Q: The target is an antitoxin Xre-like helix-turn-helix domain-containing protein from Gammaproteobacteria.

Target sequence: MQALAQLDPKTVLSKALLNAGKDLGLTQAEVGAVIGRNRTRLRDGIDPASKEGELALLLIRLHRSLFALTGGQGPDMKHFMATPNHLSLGVPKEQIGSVQGLVKMVNLLDGLRGKI

Starting antibody Fv, with heavy (HC) and light (LC) chains each numbered sequentially: VH: QVQLVQSGAEVKKPGASVKVSCKASGYTFARYTINWMRQAPGQGLEWMGWIASLNGNTKYADKFQGRVTFTLDTSISTAYMELSRLRSDDTAVYYCARQSLIRPFLIDYWGQGTLVTVSS VL: DVVMTQSPLSLPVTLGQPASISCRSSQSLVNSAGDTYLHWYLQKPGQSPQLLIYKVSNRASGVPDRFSGSGSGTDFTLKISRVEAEDVGVYYCMQQIVISPTFGQGTKLEIK

Backbone model:
Amino acid sequence: MQALAQLDPKTVLSKALLNAGKDLGLTQAEVGAVIGRNRTRLRDGIDPASKEGELALLLIRLHRSLFALTGGQGPDMKHFMATPNHLSLGVPKEQIGSVQGLVKMVNLLDGLRGKI
Amino acid sequence: QVQLVQSGAEVKKPGASVKVSCKASGYTFARYTINWMRQAPGQGLEWMGWIASLNGNTKYADKFQGRVTFTLDTSISTAYMELSRLRSDDTAVYYCARQSLIRPFLIDYWGQGTLVTVSS
Amino acid sequence: DVVMTQSPLSLPVTLGQPASISCRSSQSLVNSAGDTYLHWYLQKPGQSPQLLIYKVSNRASGVPDRFSGSGSGTDFTLKISRVEAEDVGVYYCMQQIVISPTFGQGTKLEIK
Repeated sequence: MQALAQLDPKTVLSKALLNAGKDLGLTQAEVGAVIGRNRTRLRDGIDPASKEGELALLLIRLHRSLFALTGGQGPDMKHFMATPNHLSLGVPKEQIGSVQGLVKMVNLLDGLRGKI
Repeated sequence: QVQLVQSGAEVKKPGASVKVSCKASGYTFARYTINWMRQAPGQGLEWMGWIASLNGNTKYADKFQGRVTFTLDTSISTAYMELSRLRSDDTAVYYCARQSLIRPFLIDYWGQGTLVTVSS
Repeated sequence: DVVMTQSPLSLPVTLGQPASISCRSSQSLVNSAGDTYLHWYLQKPGQSPQLLIYKVSNRASGVPDRFSGSGSGTDFTLKISRVEAEDVGVYYCMQQIVISPTFGQGTKLEIK
């Protein structure tokens, strides 16, 4: 077992983003569309202070909220993202393709958890 | 554990309104949608619409648009359905039922039903 | 609107024998993730409806394994392998592929 190396914050954010996207059932093209980056660059590190980094942190927050609500069940998270939702009046994975849709979805999930 | 308890039977005259309550218990009210259905005597189930408990979003079936209103009192975990300008063919048993928004996305628990009789 | 059509509407069956109920939708009930939003409900005499099968083939909690669902796209079937007296009632299919659900007409199962 290799010792854990200290990772660059930009690389850590990229890895967290890709893991969140996978759990949510998003393709890398869909993840890229959410943060405004081409899918081939998703592994290049993301500055947390950049606009892309802010959007990546929102998607990771969405994943964290949905993870809590589903008890960590991957199939349930994918189901939620792909199914029309009464709170958002549309399909979550489609709606998060815009900044407005992403923010609304994060707020709805936080409300379901009682974080607001 | 999960319960939806509806208000009692009502007898109304044509042209009146009726308001049916649906009190929820045993679950987190905000995480579900309340659907309203009705069933005329000897007939099948008819969906009337839904209200999302968290934010009050509503959808009404076209047939009832303009005559039905859904409201909430979240402090007592209660949903209401008000149907106005009643006609004799509104005689039915009215049901509330919750719908999961997280898992699974389905209507799973129903109230006991409220008979509304509209007669002159 | 998505139209749900059941057959038969009346199903007399001999105790212990199999029963089969058909449901057809006017459009596909499959979403982009491959989930199919077709559910079955049972309304026993004098009771409110209860969930029987969800997403085609998943039995709700407490539903005996003699109930099974199958189908795809627009054509669905509910089967009871051996009908018991407690199975009497009206069976409804219902779609939720869109946020405005619709029910089939109902199939009344009776013991001969």

A: All structures and binding changes here come from prediction, not measurement.

Q: What does HC A30L + LC I99L do? HC A30 grazes target L112, and LC I99 rests against target P84 and H86.

A: It is predicted to strengthen binding and becomes the baseline. HC L30 meets target K115, while LC L99 adds target N85 and L89. Broader packing from either leucine may explain the gain.

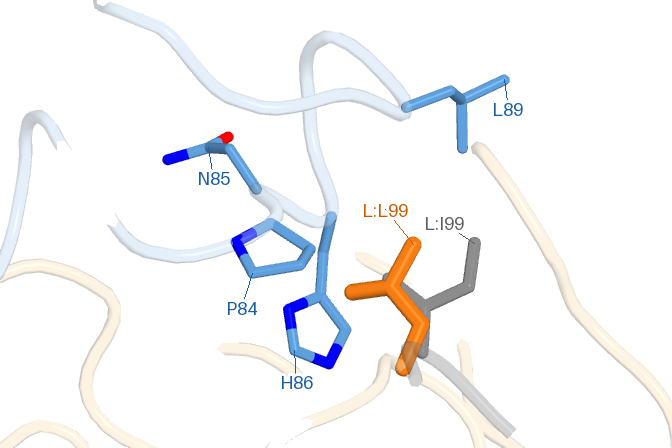
LC I99L (old side chain gray, new orange) beside target P84, N85, H86 and L89 (blue). Here and below, any dashes link polar atoms that lie close in one sampled model; the text follows the consensus of the predictions, so the two can differ.

Q: And HC R31D + LC L99E? The arginine hydrogen-bonds to target L112's backbone, and the leucine covers the target's P84–L89 loop.

A: Predicted affinity falls sharply, so the baseline stays. No reliable bound arrangement emerges, leaving the cause uncertain, though acids may suit these partly nonpolar patches poorly.

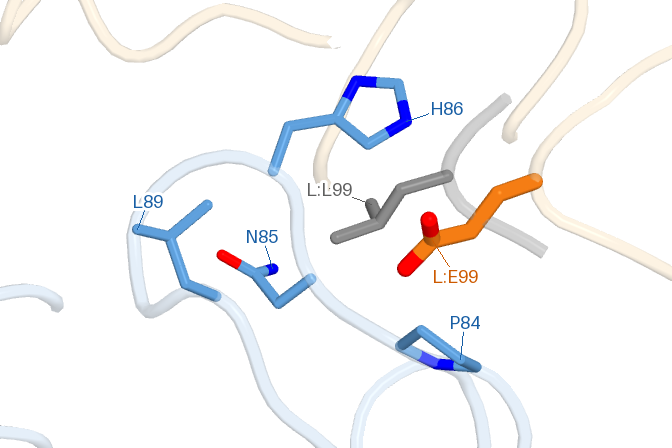
LC L99E with target P84, N85, H86 and L89.

Q: What about HC L54V + HC F105V? The leucine touches target L87 and L112, the phenylalanine target H79 and T83.

A: This design scores below the baseline. Both valines keep those partners, but HC N55 and N57 lose their hydrogen bonds to the target backbone, suggesting that smaller side chains shift the fit.

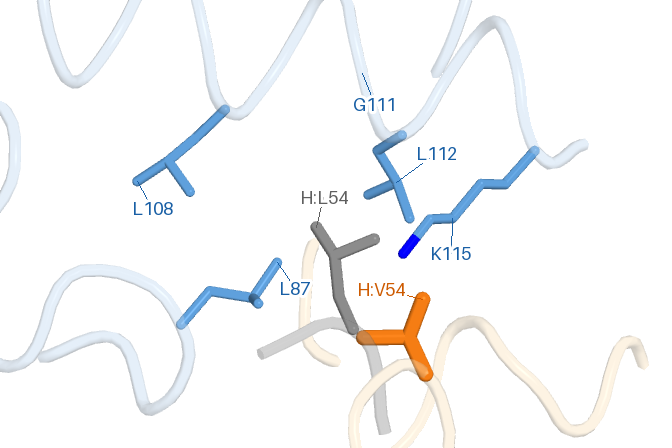
HC L54V near target L87, L112 and K115.

Q: How does HC L30A + HC T33S fare? The leucine lies against target K115, the threonine against target H86.

A: Predicted affinity rises greatly, and both edits carry forward. HC S33 hydrogen-bonds to target H86, while the restored alanine only brushes target L112. Serine may position its hydroxyl more easily, though its effect is not isolated.

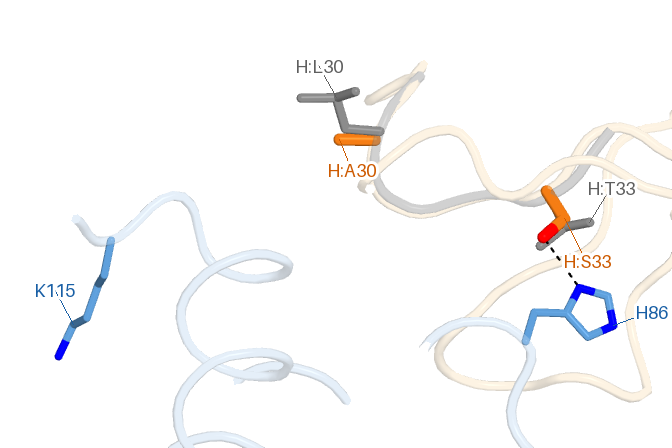
HC T33S + HC L30A with target H86 and K115.

Q: And HC W50Q + HC R103K? The tryptophan hydrogen-bonds to target H86 and touches L89; the arginine forms a salt bridge with target D76.

A: The pair is computed to be unfavorable. Both polar links survive, but glutamine misses target L89, and HC N57 loses its bond to target H86. The broad ring may matter.

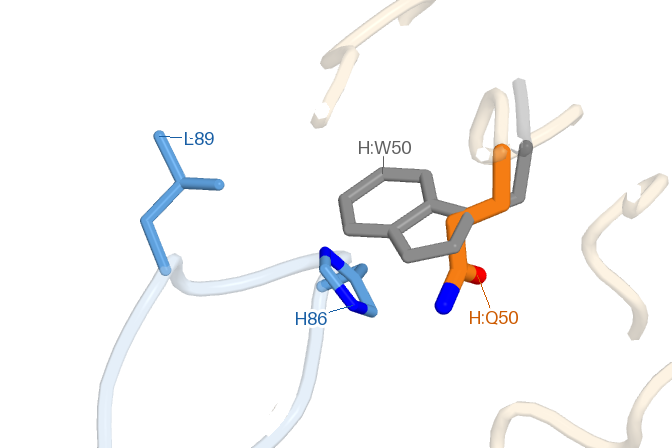
HC W50Q beside target H86 and L89.

Q: What about HC N55Y + HC N57W? Both asparagines hydrogen-bond to the target backbone at L87, and HC N57 also at H86.

A: It scores far below the baseline. Tyrosine only skims target N107 and G111, while tryptophan leans on target L87. Bulk apparently cannot replace those hydrogen bonds.

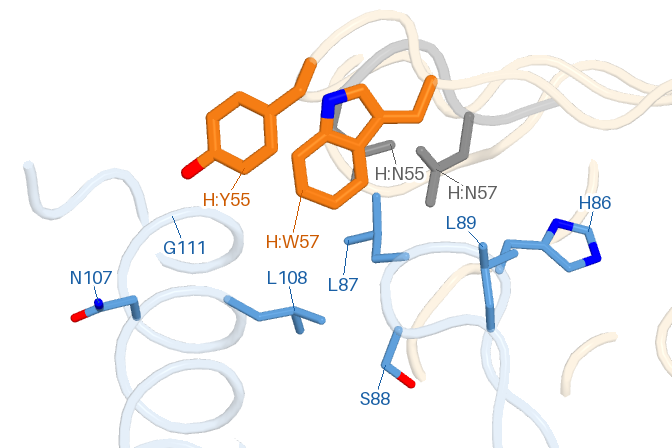
HC N55Y + HC N57W near target H86, L87, N107 and G111.

Q: How about LC Y37L + LC Q96N? The tyrosine touches target H79 and hydrogen-bonds to target T83; the glutamine has no lasting contact.

A: This design is superior by the score and becomes the baseline. LC L37 still meets target H79, and LC N96 remains unengaged. The gain may be indirect: LC N31 switches its bond from target A82 to T83, LC A33 reaches target K78, and HC R103 bonds to target T70's backbone.

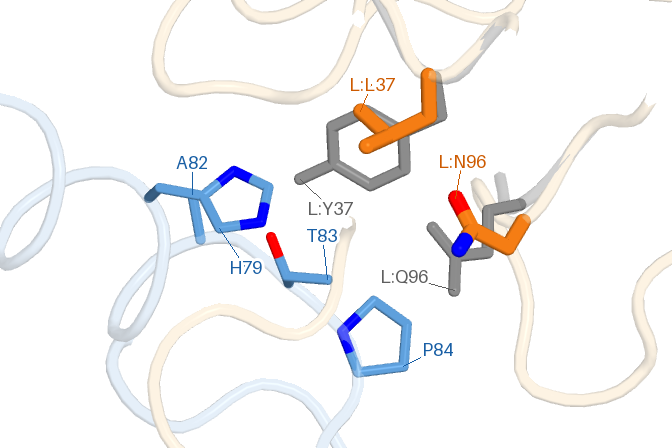
LC Y37L + LC Q96N with target H79, A82 and T83.

Q: And HC R103S + LC D35N? The arginine links to target T70 and D76, and the aspartate hydrogen-bonds to target H79.

A: Predicted affinity falls. Serine bonds to target D76's backbone, but the salt bridge disappears, and asparagine touches target H79 without a hydrogen bond. Losing either charge could be responsible.

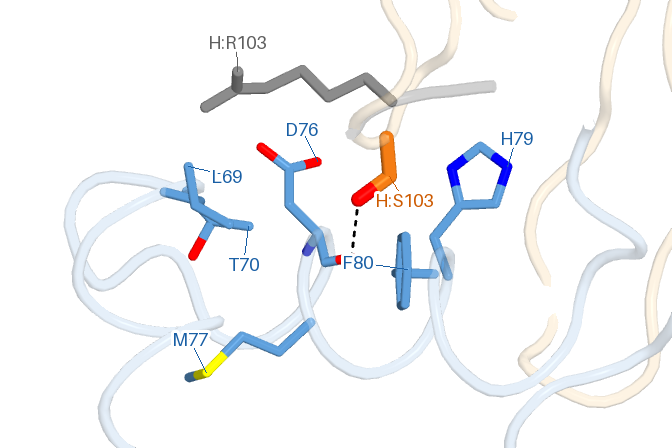
HC R103S near target T70, D76, H79 and F80.

Q: What does HC N57S + HC L101Y do? The asparagine bonds to the target backbone at H86 and L87; the leucine touches both, plus target L112.

A: It is predicted to weaken binding. HC Y101 keeps those contacts, and its backbone bonds to target N85, but serine scarcely reaches the loop. The missing asparagine bonds probably outweigh that addition.

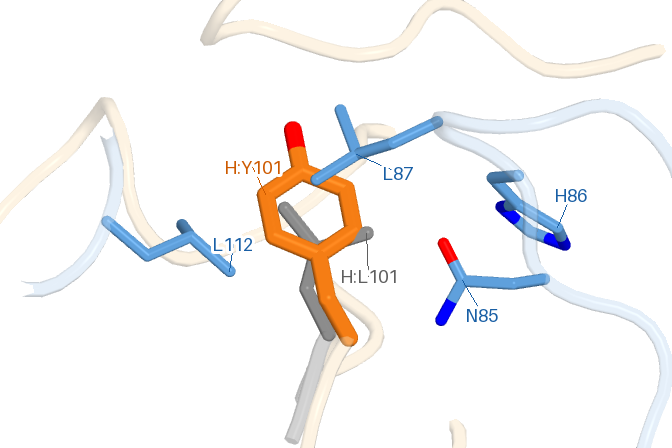
HC L101Y with target N85, H86, L87 and L112.

Q: What if HC N57D + HC F105M replaces that same asparagine and the phenylalanine against target H79?

A: The result is inferior by the score. Methionine spans target H79, F80 and T83, but neither HC D57 nor HC N55 bonds to the loop. Aspartate's side chain cannot donate hydrogen bonds, a plausible cause.

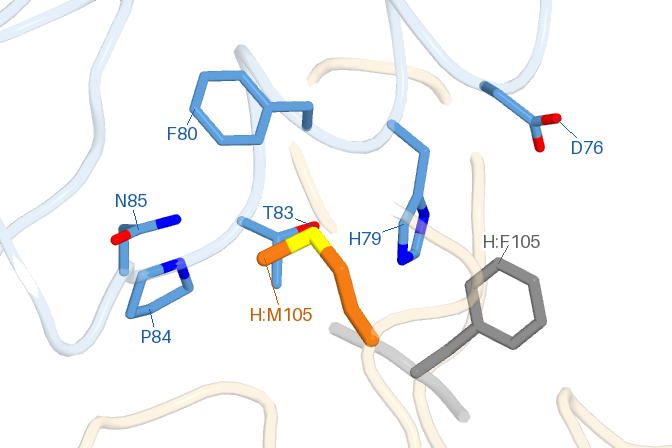
HC F105M beside target H79, F80 and T83.

Q: And HC N55V + LC D35Y? The old residues hydrogen-bond to target L87's backbone and target H79, respectively.

A: It scores below the baseline. Each replacement touches the same partner without the bond, suggesting that packing alone is insufficient.

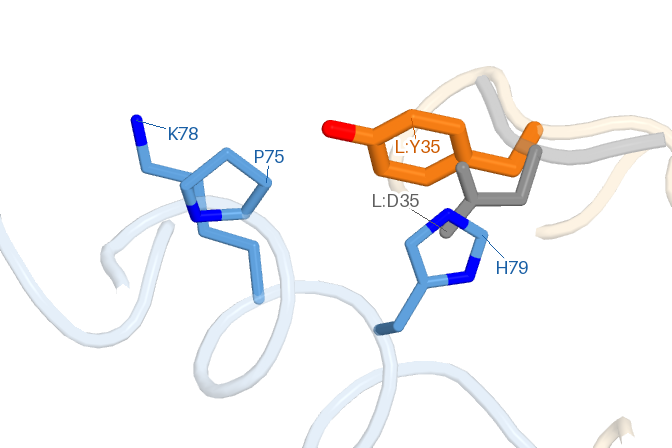
LC D35Y near target P75, K78 and H79.

Q: How does HC L101M + LC L37P fare? The HC leucine contacts target H86, L87 and L112, the LC leucine target H79.

A: Predicted affinity falls. Methionine retains only target L87, and proline hardly reaches target H79. Thinner packing or a proline-distorted binder loop could account for it.

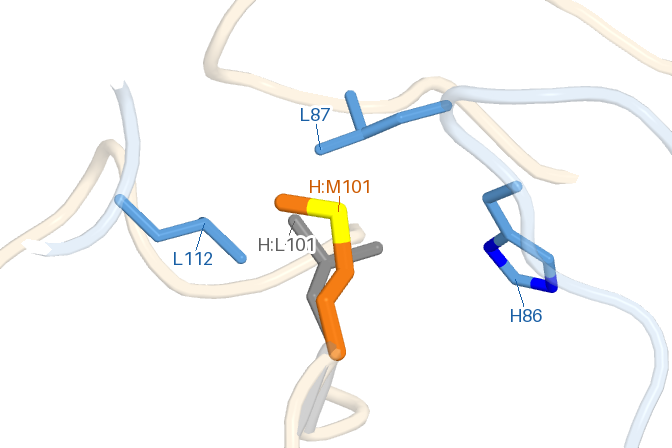
HC L101M with target H86, L87 and L112.

Q: What about HC Q99T + LC A33I? The glutamine grazes target H86, and the alanine sits against target K78.

A: These edits are computed to be unfavorable. Threonine stays peripheral and isoleucine adds target A82, but hydrogen bonds from HC F105 to target H79 and LC N31 to target T83 vanish. Added bulk may displace neighbors.

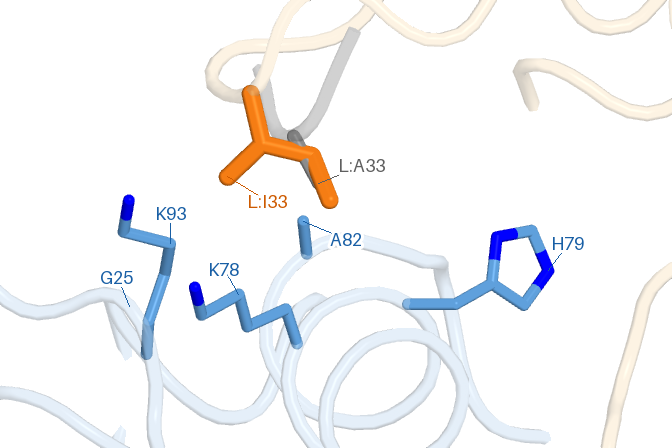
LC A33I beside target K78, H79 and A82.

Q: And HC I102L + HC F105M? The isoleucine touches target L69, the phenylalanine target H79.

A: The pair is predicted to weaken binding. Both new residues add target F80, while HC L101 loses target L112 and HC P104 loses target T83. These mixed changes offer no clear explanation.

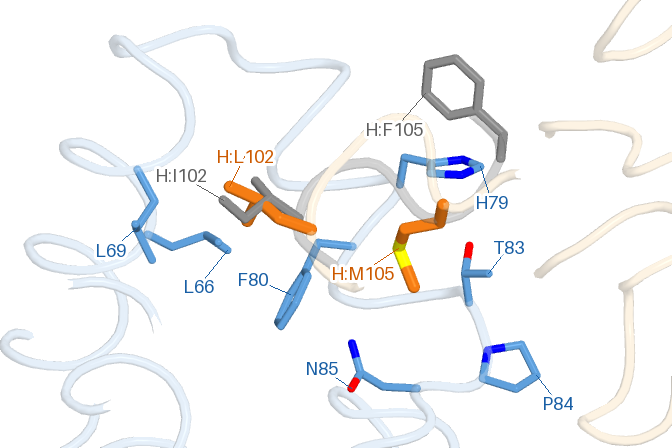
HC I102L + HC F105M near target L69, H79, F80 and T83.

Q: What does LC L37F + LC L99T do? The first leucine meets target H79, the second target P84 and L89.

A: This design is inferior by the score. Phenylalanine adds target T83, and threonine trades target L89 for H86. LC N31 returns from target T83 to A82, so the ring may undo the earlier rearrangement.

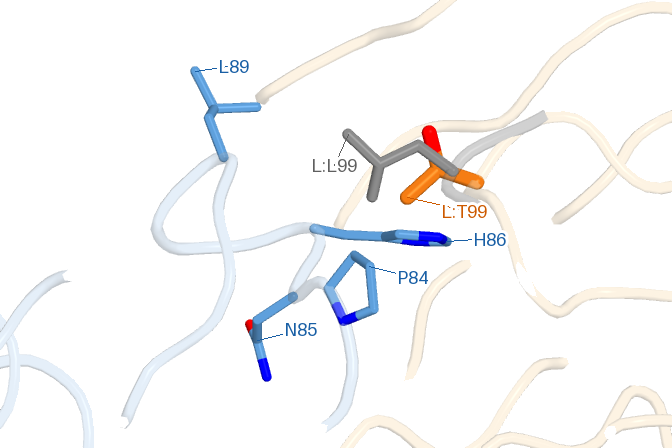
LC L99T with target P84, H86 and L89.

Q: And HC W50L + HC F105Y? The tryptophan hydrogen-bonds to target H86, and the phenylalanine lies along target H79.

A: It scores below the baseline. Tyrosine adds a hydrogen bond to target D76, but leucine touches target H86 without one. Losing tryptophan may cost more than the hydroxyl supplies.

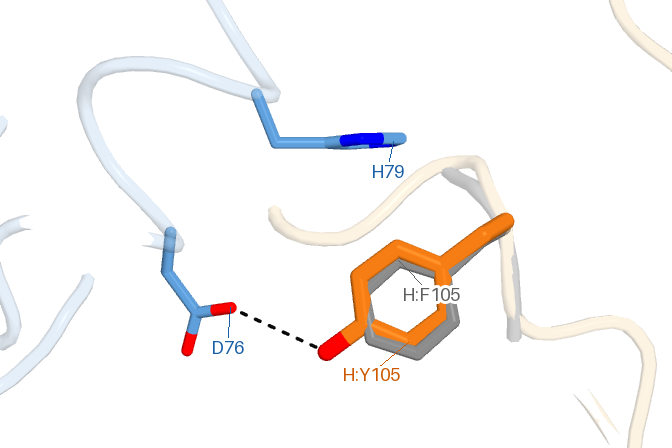
HC F105Y beside target D76 and H79.

Q: Which design ranks highest overall?

A: The one carrying HC T33S + LC Y37L + LC Q96N + LC I99L. Its predicted affinity is far above the start's, and its interface is modelled with confidence.

Sequence: VH: QVQLVQSGAEVKKPGASVKVSCKASGYTFARYSINWMRQAPGQGLEWMGWIASLNGNTKYADKFQGRVTFTLDTSISTAYMELSRLRSDDTAVYYCARQSLIRPFLIDYWGQGTLVTVSS VL: DVVMTQSPLSLPVTLGQPASISCRSSQSLVNSAGDTLLHWYLQKPGQSPQLLIYKVSNRASGVPDRFSGSGSGTDFTLKISRVEAEDVGVYYCMQNIVLSPTFGQGTKLEIK

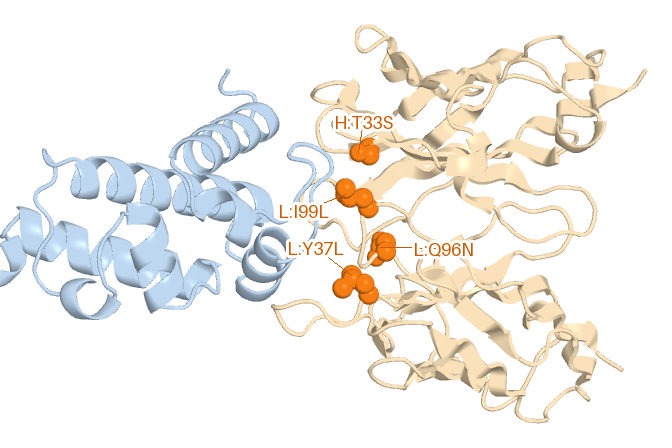
The final complex, with the target pale blue, the binder pale orange and side chains differing from the start as orange spheres.

Q: What does this target want from a binder?

A: Paired edits leave individual roles uncertain, but the predictions favor hydrogen bonds to the target's H86–L87 loop: a small hydroxyl at HC 33, tryptophan at HC 50, and asparagines at HC 55 and 57. Leucines at HC 54, HC 101 and LC 99 supply the surrounding packing.

Along the target's helices, they favor HC R31 at target L112, HC I102 at target L69 and HC R103 opposite target D76, with HC F105, LC D35 and a nonaromatic LC L37 around target H79.

They disfavor designs that replace those asparagines, put acids at HC 31 and LC 99 together, or give up hydrogen bonds and the salt bridge for extra packing.